The binder covers a surface of molybdopterin guanine dinucleotide synthesis protein B made up of an exposed helix and the strands and loops beside it. This patch of the target mixes aromatic and small aliphatic side chains with acidic groups, basic groups and backbone available for hydrogen bonding. The binder is an 86-residue helical minibinder that starts out meeting it mainly through helices 1 and 3.

Target sequence: MKAEIHLEKKTFLNAGHMVMIGATGRNSGKTTLAVQIIDACKGKIPIVAFKLITIRDHGDICPRGGQGCGICKGLKSCFDIREETGTGTKDTMLLKKAGAQKVYLIRAFKENIREALEAALTYVSKDALILCESNSARLVAAPALFIMIQSSTASAVKPTAKAVMKYADIILPQNEKAFAEFIHGELPSRLHSCLK

Starting binder sequence: MSEPDEFDIYRQLMGALKKLGERATPDDIVEIVREAGKQVMGRELSFEEAAELFAKRADRLEPYNPRLARRLQRAAEEARRRARQQ

This is the structural model for those sequences.
């Protein structure tokens, strides 16, 4: 009698009110597309934006930017969540200027991304659409829509994008015409399905 | 309590739950959060404060992780029970 081998399935957070934007390269227009989505939804759907930055192992460096804070050592989870309240040219500031109800900058080591997202999700009202800029968040959360921007300048796909490319619902070229066609064409029906 | 303080307290809770897993009882969860208050704010959270934190977080988390949301809801109930016994 052969024993059936059961592999433990990876369970994703069920993020049914989330649209996730990833990209194959650096400066591939994630924030540009996000700003355009927020602008298209202004006055119609409240949007909370997440920008998730994965911190690679840098020894004892705390995601909050301090040295020796102790938060990341021992039993404590190592991530940081901060609301963007300023003005200027940073990505999170552009998202807020575009009309996002709130913008959170999330910084976490790879092994803490799940806990970081769970914590951030507890600060979002149930009627808001979450717009999340990240490749690595897709490793822990299944959004209603995962958009992968294909870089116009990079010849190689980033490792973080390669790891999640198979989950892309839409692959979108990095150019203004493609973004505009998506925003005015496919996006409205996708958002309607997402929010139901 | 301020939103940054709430993030810090909740982060400590999530780290502790990662270590303890399913063995953490509602009372354990209440005590973890109250003790985290000492580290973050210089004082323990009251049972009323803990109950409010758990209830708010459970409600918001429910669509995404209903199992964890239920655990936080039970912790809120335990904190309320403890508050009435003071």
């Amino acid at each position: 009698m052969k024993a059936e081998i059961h592999l433990e399935k990876k369970t994703f957070l069920n993020a049914g009110h989330m649209v996730m934007i990833g990209a194959t390269g650096r400066n591939s227009g994630k924030t540009t597309l996000a700003v355009q989505i927020i602008d298209a939804c202004k006055g119609k759907i409240p949007i909370v934006a997440f920008k998730l930055i994965t911190i690679r192992d840098h020894g004892d460096i705390c995601p909050r930017g301090g040295q020796g804070c102790g938060i990341c050592k021992g039993l404590k989870s190592c991530f940081d969540i901060r609301e963007e309240t300023g003005t200027g040219t940073k990505d999170t500031m552009l998202l807020k200027k575009a009309g996002a109800q709130k913008v959170y900058l999330i910084r976490a080591f790879k092994e803490n991304i799940r806990e970081a997202l769970e914590a951030a999700l507890t600060y979002v009202s149930k009627d808001a659409l979450i717009l999340c800029e990240s490749n690595s968040a897709r490793l822990v959360a299944a959004p209603a829509l995962f958009i992968m921007i294909q870089s116009s300048t990079a010849s190689a796909v980033k490792p973080t994008a390669k790891a999640v490319m198979k989950y892309a619902d839409i692959i979108l070229p990095q150019n203004e015409k493609a973004f505009a066609e998506f925003i005015h064409g496919e996006l409205p029906s996708r958002l309607h399905s997402c929010l139901k | 309590m301020s939103e940054p303080d709430e993030f810090d307290i909740y982060r400590q809770l999530m780290g502790a739950l990662k270590k303890l897993g399913e063995r953490a009882t509602p009372d354990d969860i209440v005590e973890i959060v109250r003790e985290a208050g000492k580290q973050v704010m210089g004082r323990e959270l009251s049972f009323e404060e803990a109950a409010e934190l758990f209830a708010k977080r459970a409600d918001r988390l429910e669509p995404y992780n209903p199992r964890l949301a239920r655990r936080l809801q039970r912790a809120a109930e335990e904190a309320r029970r403890r508050a009435r016994q003071q």

Nothing here is measured experimentally: both the structures and the effects on binding are computational predictions. Each step makes one or more replacements in the current lead, the best design so far, and is compared with it.

## Step 1: Q12L

Q12L, in binder helix 1, is predicted to boost binding. The glutamine has no stable contact with the target, whereas the leucine just grazes target L75. A nonpolar side chain plausibly suits this loop leucine better than an amide does, though the contact is light and others shift too: binder N65 settles against target E118, and binder R57 loses its hydrogen bond to target Y123. Q12L is carried forward.

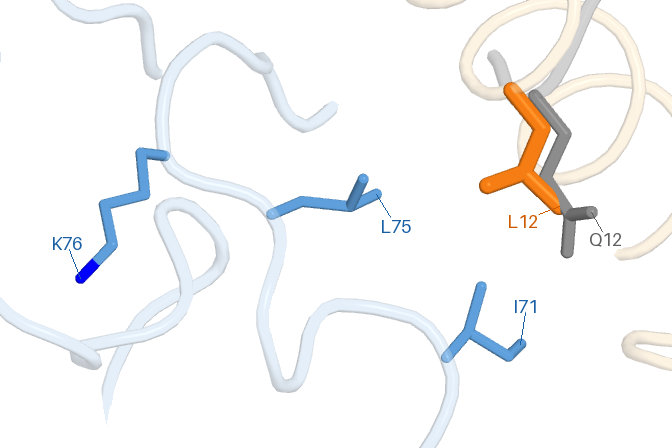
Q12L is shown near target I71, L75 and K76, with the old side chain gray, the new one orange and target residues blue. Throughout, dashed lines are the polar contacts of just the one model drawn; only those that persist from model to model count as bonds in the text.

## Step 2: M14L

With M14L in helix 1, predicted affinity is far lower. Binder M14 rests against target F79 in the current lead, and the leucine variant cannot be placed reliably on the target. Both side chains are hydrophobic, so shape is the likelier issue: flexible, unbranched methionine may fit where branched leucine cannot. M14 stays.

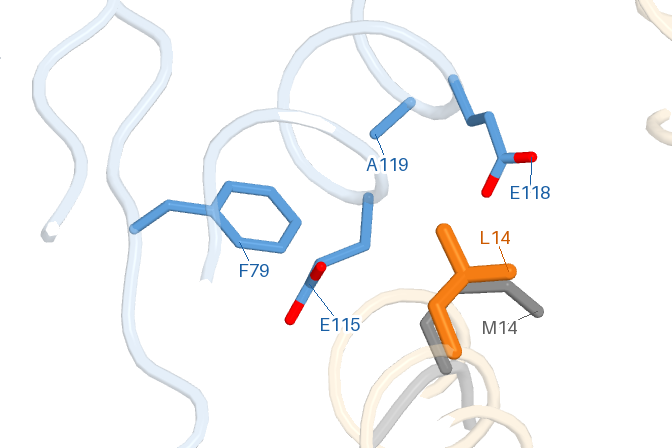
M14L is shown with target F79, E115, E118 and A119.

## Step 3: R11K

R11K, also in helix 1, is expected to hurt. The arginine lies against target F79 and hydrogen bonds to its backbone. Lysine keeps the positive charge but lacks the flat guanidinium group and its multiple hydrogen bond donors, which may matter with the present neighbors. The variant has no dependable binding geometry against which to check that idea, and it is set aside.

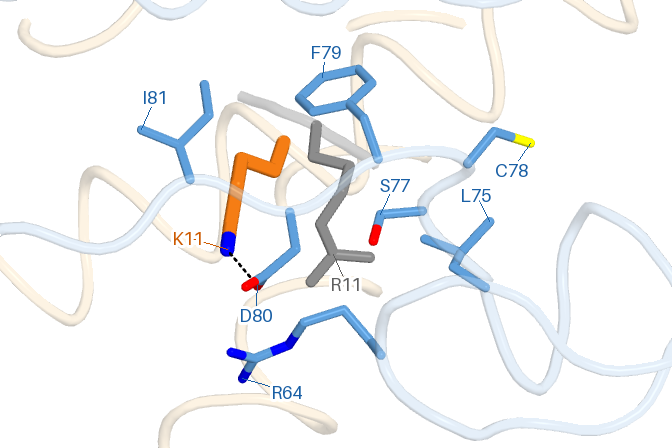
R11K appears with nearby target residues, including R64, F79, D80 and I81.

## Step 4: D28Q

The helix 2 replacement D28Q is predicted to be neutral. Neither aspartate nor glutamine holds a contact with the target, which probably explains why removing the charge matters little. Binder Y10 comes against target T122 and binder K18 against target E115, without evident benefit. The current lead keeps D28.

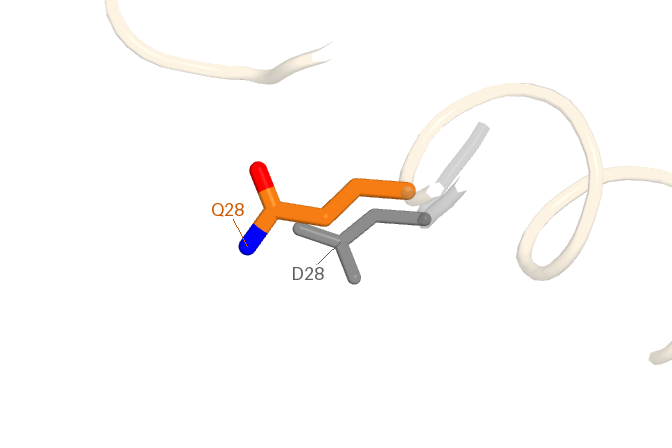
D28Q is shown with no target residue close enough to draw.

## Step 5: D8E

D8E in helix 1 is predicted to diminish binding sharply. Binder D8 already sits near the like charge of target D80, and an extra methylene could push the two carboxylates closer. That is only a guess, because the glutamate variant yields no trustworthy model of the complex. D8 is retained.

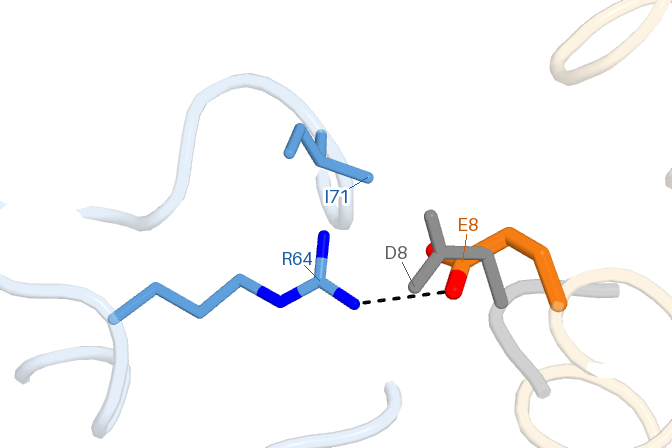
D8E is shown beside target R64 and I71.

## Step 6: E3L

Predicted affinity is lower with E3L, at the start of helix 1. The glutamate forms a salt bridge with target K102 and both touches and hydrogen bonds to target Y104, although it also lies near the acidic target E83. Leucine can make neither polar interaction, and the variant's placement is uncertain. Those interactions seem to be worth more than relief from the nearby like charge, so E3 stays.

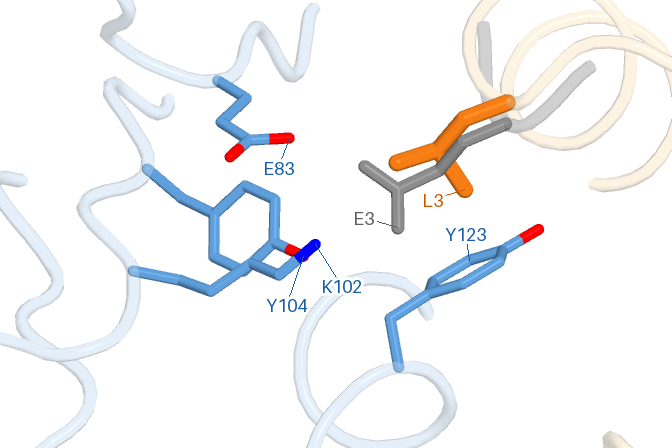
E3L is shown among target E83, K102, Y104 and Y123.

## Step 7: Y10V/R11K/P63E

Together, Y10V/R11K/P63E are predicted to be beneficial. In helix 1, binder V10 keeps the tyrosine's contact with target A119 and adds target Y123. Binder K11 still lies against target F79, but trades the arginine's backbone hydrogen bond for a salt bridge with target D80, near the like charge of target R64. In helix 3, binder P63 only brushes target N14, whereas E63 makes a backbone hydrogen bond to it. Elsewhere, binder M14 meets target A119 and binder E3 loses its hold on target Y104.

No single replacement can take the credit. R11K alone is predicted to be deleterious in step 3, so the other two may either compensate for it or create a setting that suits lysine. All three are carried forward.

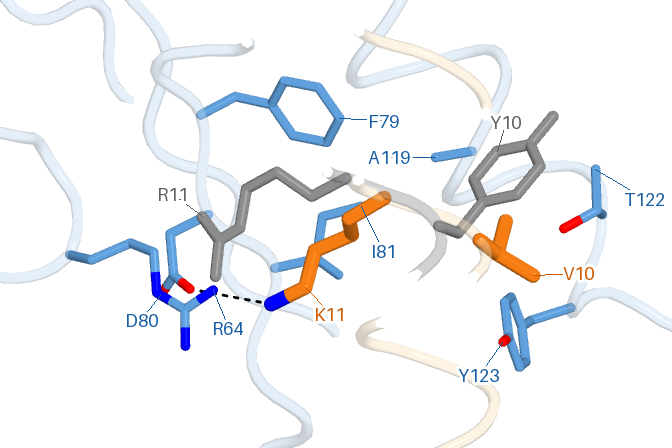
R11K and Y10V are shown with target R64, F79, D80, I81, A119, T122 and Y123.

## Step 8: F7A

F7A in helix 1 is predicted to boost binding greatly. The phenylalanine touches target I81, Y104 and Y123, while alanine keeps only the contact and backbone hydrogen bond with Y123. Around it, binder M14 gains target E118, and binder R57 and R60 gain hydrogen bonds to target T122. Some contacts go, including that of binder R57 with target Y123.

One reading is that the bulky ring keeps the binder from seating well against the target helix. A side chain can touch a good deal of the target and still be too large for its place. A7 joins the current lead.

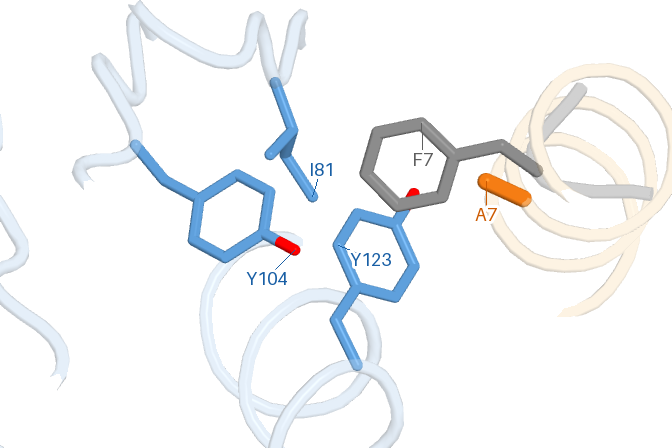
F7A is shown against target I81, Y104 and Y123.

## Step 9: R57Y/Y64E

The helix 3 pair R57Y/Y64E is expected to hurt badly. Binder R57 hydrogen bonds to the side chain and backbone of target T122. Binder Y64 lies against target A15 and L121 while its backbone pairs with that of target N14. No reliable bound arrangement emerges for the variant.

Putting a carboxylate where an aromatic ring covers nonpolar residues is a plausible cause, but a rigid tyrosine at binder position 57 could also fit poorly. The effects cannot be separated, and neither replacement is kept.

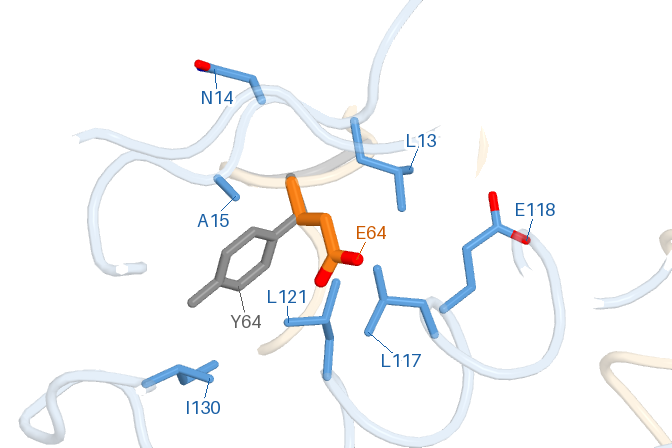
Y64E is laid onto the earlier design's pose, near target residues including L13, N14, A15 and L121.

## Step 10: K38R

K38R in helix 2 leaves predicted affinity about the same. Neither side chain engages the target consistently, and the charge is conserved, so there is little for the interface to respond to. K38 remains.

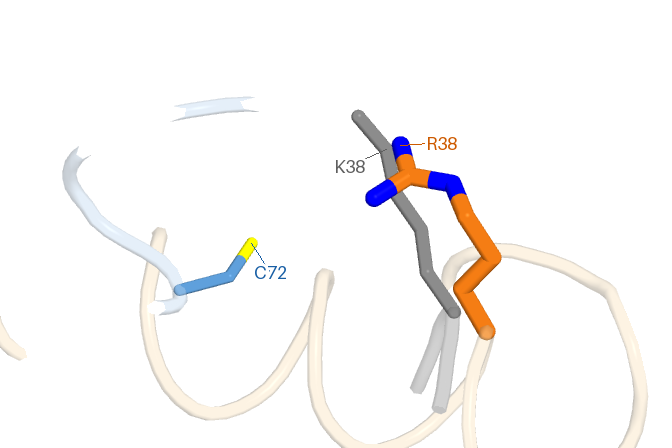
K38R is shown with target C72.

## Step 11: K11R

Restoring arginine in helix 1 with K11R is predicted to be neutral. The lysine contacts target F79 and I81 and forms a salt bridge with target D80. Arginine keeps F79, gives up the others and lies against target R64 despite their like charges. The contacts do not explain the even result, but it suggests that the salt bridge is dispensable and that the preference in step 3 depends on the surrounding residues. The current lead keeps K11.

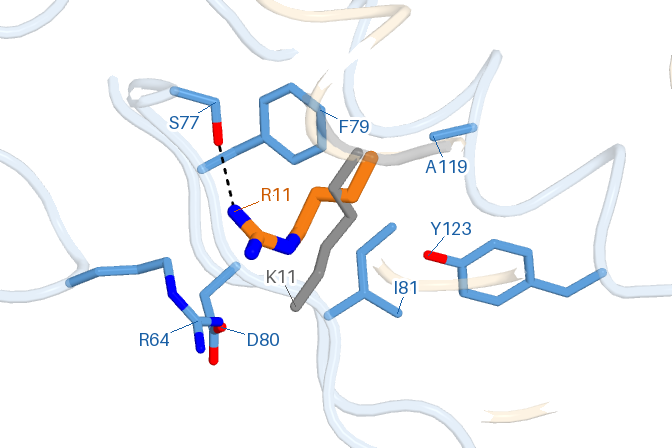
K11R appears with target residues including R64, F79, D80 and I81.

## Step 12: E63R

E63R in helix 3 is expected neither to help nor to hurt. The glutamate's backbone hydrogen bond to target N14 gives way to an arginine that leans on target H17 and hydrogen bonds to it and to the backbone of target K126. Binder Y64 also reaches target H17, and binder L61 reaches target L121. The position appears to accept either charge, perhaps because one set of polar interactions substitutes for another. E63 is retained.

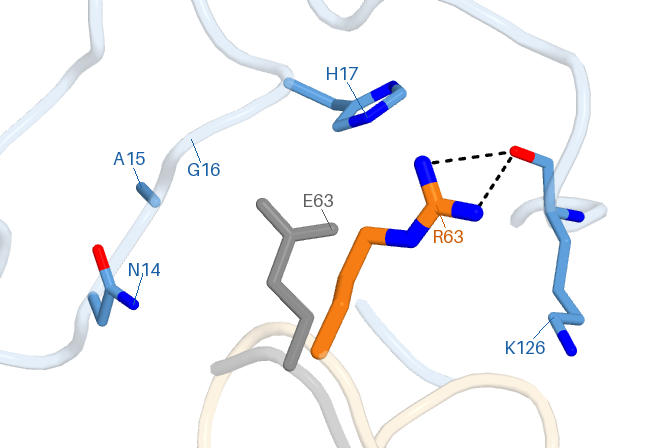
E63R is shown with target N14, A15, G16, H17 and K126.

## Step 13: A7L

A7L in helix 1 is predicted to diminish binding. Leucine preserves the alanine's interactions with target Y123 and extends to target I81, as phenylalanine does. Binder R57 returns to target Y123 and loses a hydrogen bond to target T122, partly reversing the shifts of step 8. This supports the inference that bulk at binder position 7 compromises the fit nearby. A7 stays.

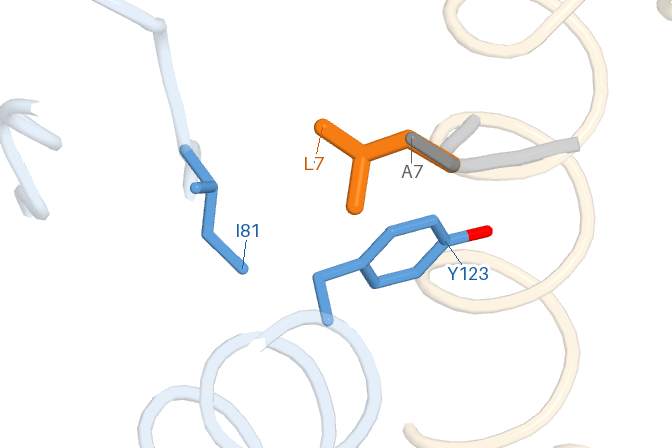
A7L is shown next to target I81 and Y123.

## Step 14: A16Q

Predicted affinity is essentially unchanged by A16Q in helix 1. The alanine skims target L75 and K76, and glutamine makes fuller contact with L75. Its amide finds no hydrogen bond partner on the target, which may be why the extra reach brings nothing. The replacement is not kept.

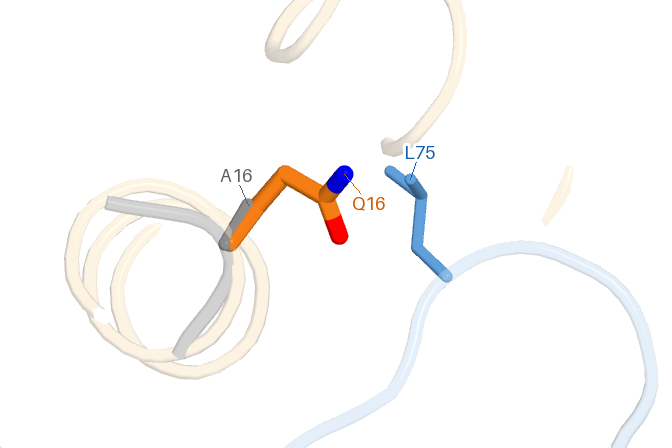
A16Q is shown beside target L75.

## Step 15: D59W

D59W in helix 3 is predicted to be strongly deleterious. The aspartate sits against target K126 and forms a salt bridge with it. Tryptophan still touches that lysine and makes a backbone hydrogen bond to it, but cannot pair with its charge. Binder E62 takes up a salt bridge with target K126, apparently without making up the loss. The position of the acid may matter, or the large indole may be ill suited to this polar site. D59 remains.

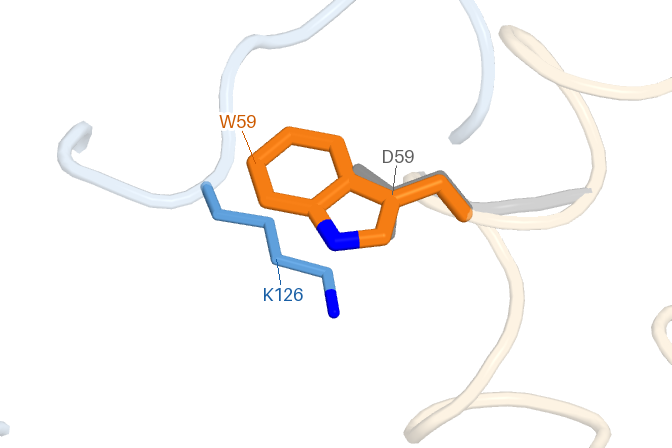
D59W is shown with target K126.

## Step 16: G15S/R57M

With G15S/R57M, predicted affinity is higher. In helix 1, binder G15 has only glancing contact with target K76, S77 and F79, whereas serine meets target S77 and hydrogen bonds to it. In helix 3, binder M57 keeps the arginine's contact with target T122 but loses its hydrogen bonds. Binder R60 adds a hydrogen bond to the backbone of target V124.

The serine's new bond is an appealing explanation, though neither replacement is tested alone. The hydrogen bonds of binder R57 at least appear dispensable in this combination. Both replacements are carried forward.

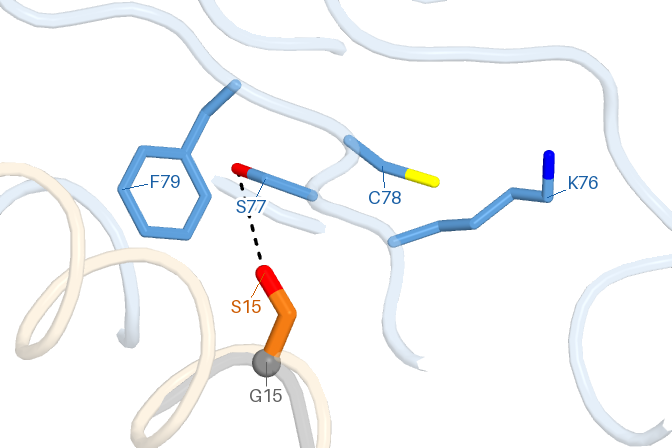
G15S is shown along target K76, S77, C78 and F79.

## Step 17: L20M

L20M in helix 1 is predicted to have little effect on binding. Neither residue makes lasting contact with the target. Binder E63 loses its backbone hydrogen bond to target N14, which suggests, as step 12 does, that this bond is not essential. L20 is kept.

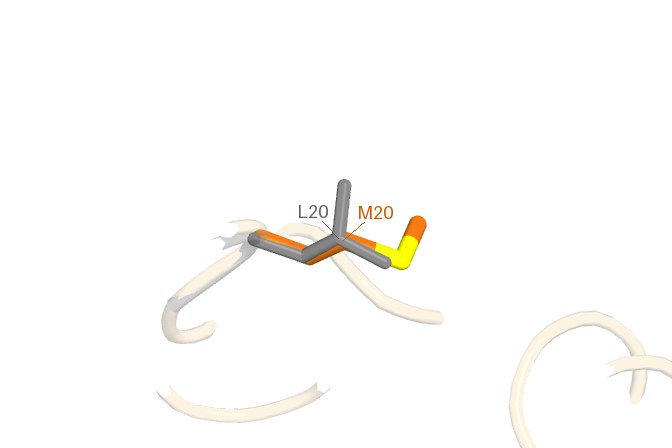
L20M is shown without target residues, since none lies close enough.

## Step 18: A7V/K18F

The helix 1 pair A7V/K18F is predicted to be neutral. Valine touches target Y123 without reaching target I81, but loses the alanine's backbone hydrogen bond. Binder K18 has a salt bridge with target E115 and a hydrogen bond to the backbone of target E111, while phenylalanine simply lies against both residues. Elsewhere, binder E6 gains a hydrogen bond to target Y123, and binder R60 loses its bond to that residue's backbone. Each replacement may be tolerated, or one may offset the other. Neither is adopted.

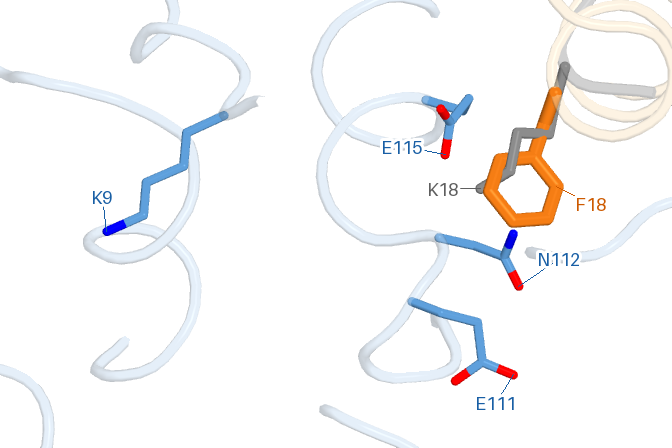
K18F is shown with target K9, E111, N112 and E115.

## The final design

The best design overall is the one from step 16. It carries F7A/Y10V/R11K/Q12L/G15S/R57M/P63E, its predicted affinity is far higher than that of the starting binder, and its interface is modelled with confidence.

Final binder sequence: MSEPDEADIVKLLMSALKKLGERATPDDIVEIVREAGKQVMGRELSFEEAAELFAKMADRLEEYNPRLARRLQRAAEEARRRARQQ

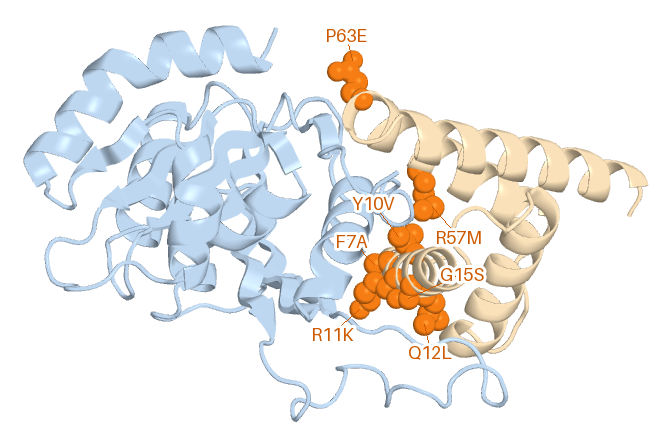
The whole final complex is shown with the target pale blue, the binder pale orange and the side chains that differ from the start as orange spheres.

## What this target wants from a binder

In helix 1, the predictions favor compact side chains facing target Y123. Alanine at binder position 7 has the clearest support, while valine at 10 is supported only as part of a combination. They favor methionine at binder position 14, against target E118 and A119, and leucine at 12, against target L75 and K76. Serine at binder position 15 suits target S77, again on combined evidence. Either lysine or arginine serves at binder position 11, beside target F79, in the later designs.

In helix 3, the favored arrangement has binder M57 and L61 against target T122, binder R60 bonding to the target backbone from T122 to V124, and binder Y64 covering target A15 and L121. None of these is varied alone, so their roles rest largely on the modelled contacts. The predictions also favor acids at binder positions 3 and 59, paired with target K102 and K126 respectively. Binder K18 pairs with target E115 but may be replaceable, binder position 63 accepts either charge, and the replacements tried at 16, 20, 28 and 38 make little difference.

The predictions argue against phenylalanine or leucine at binder position 7, against trading the acids at 3 and 59 for hydrophobic residues, and against R57Y/Y64E as a pair. They also call for care with replacements that look conservative, since M14L and D8E each carry a large predicted loss of affinity.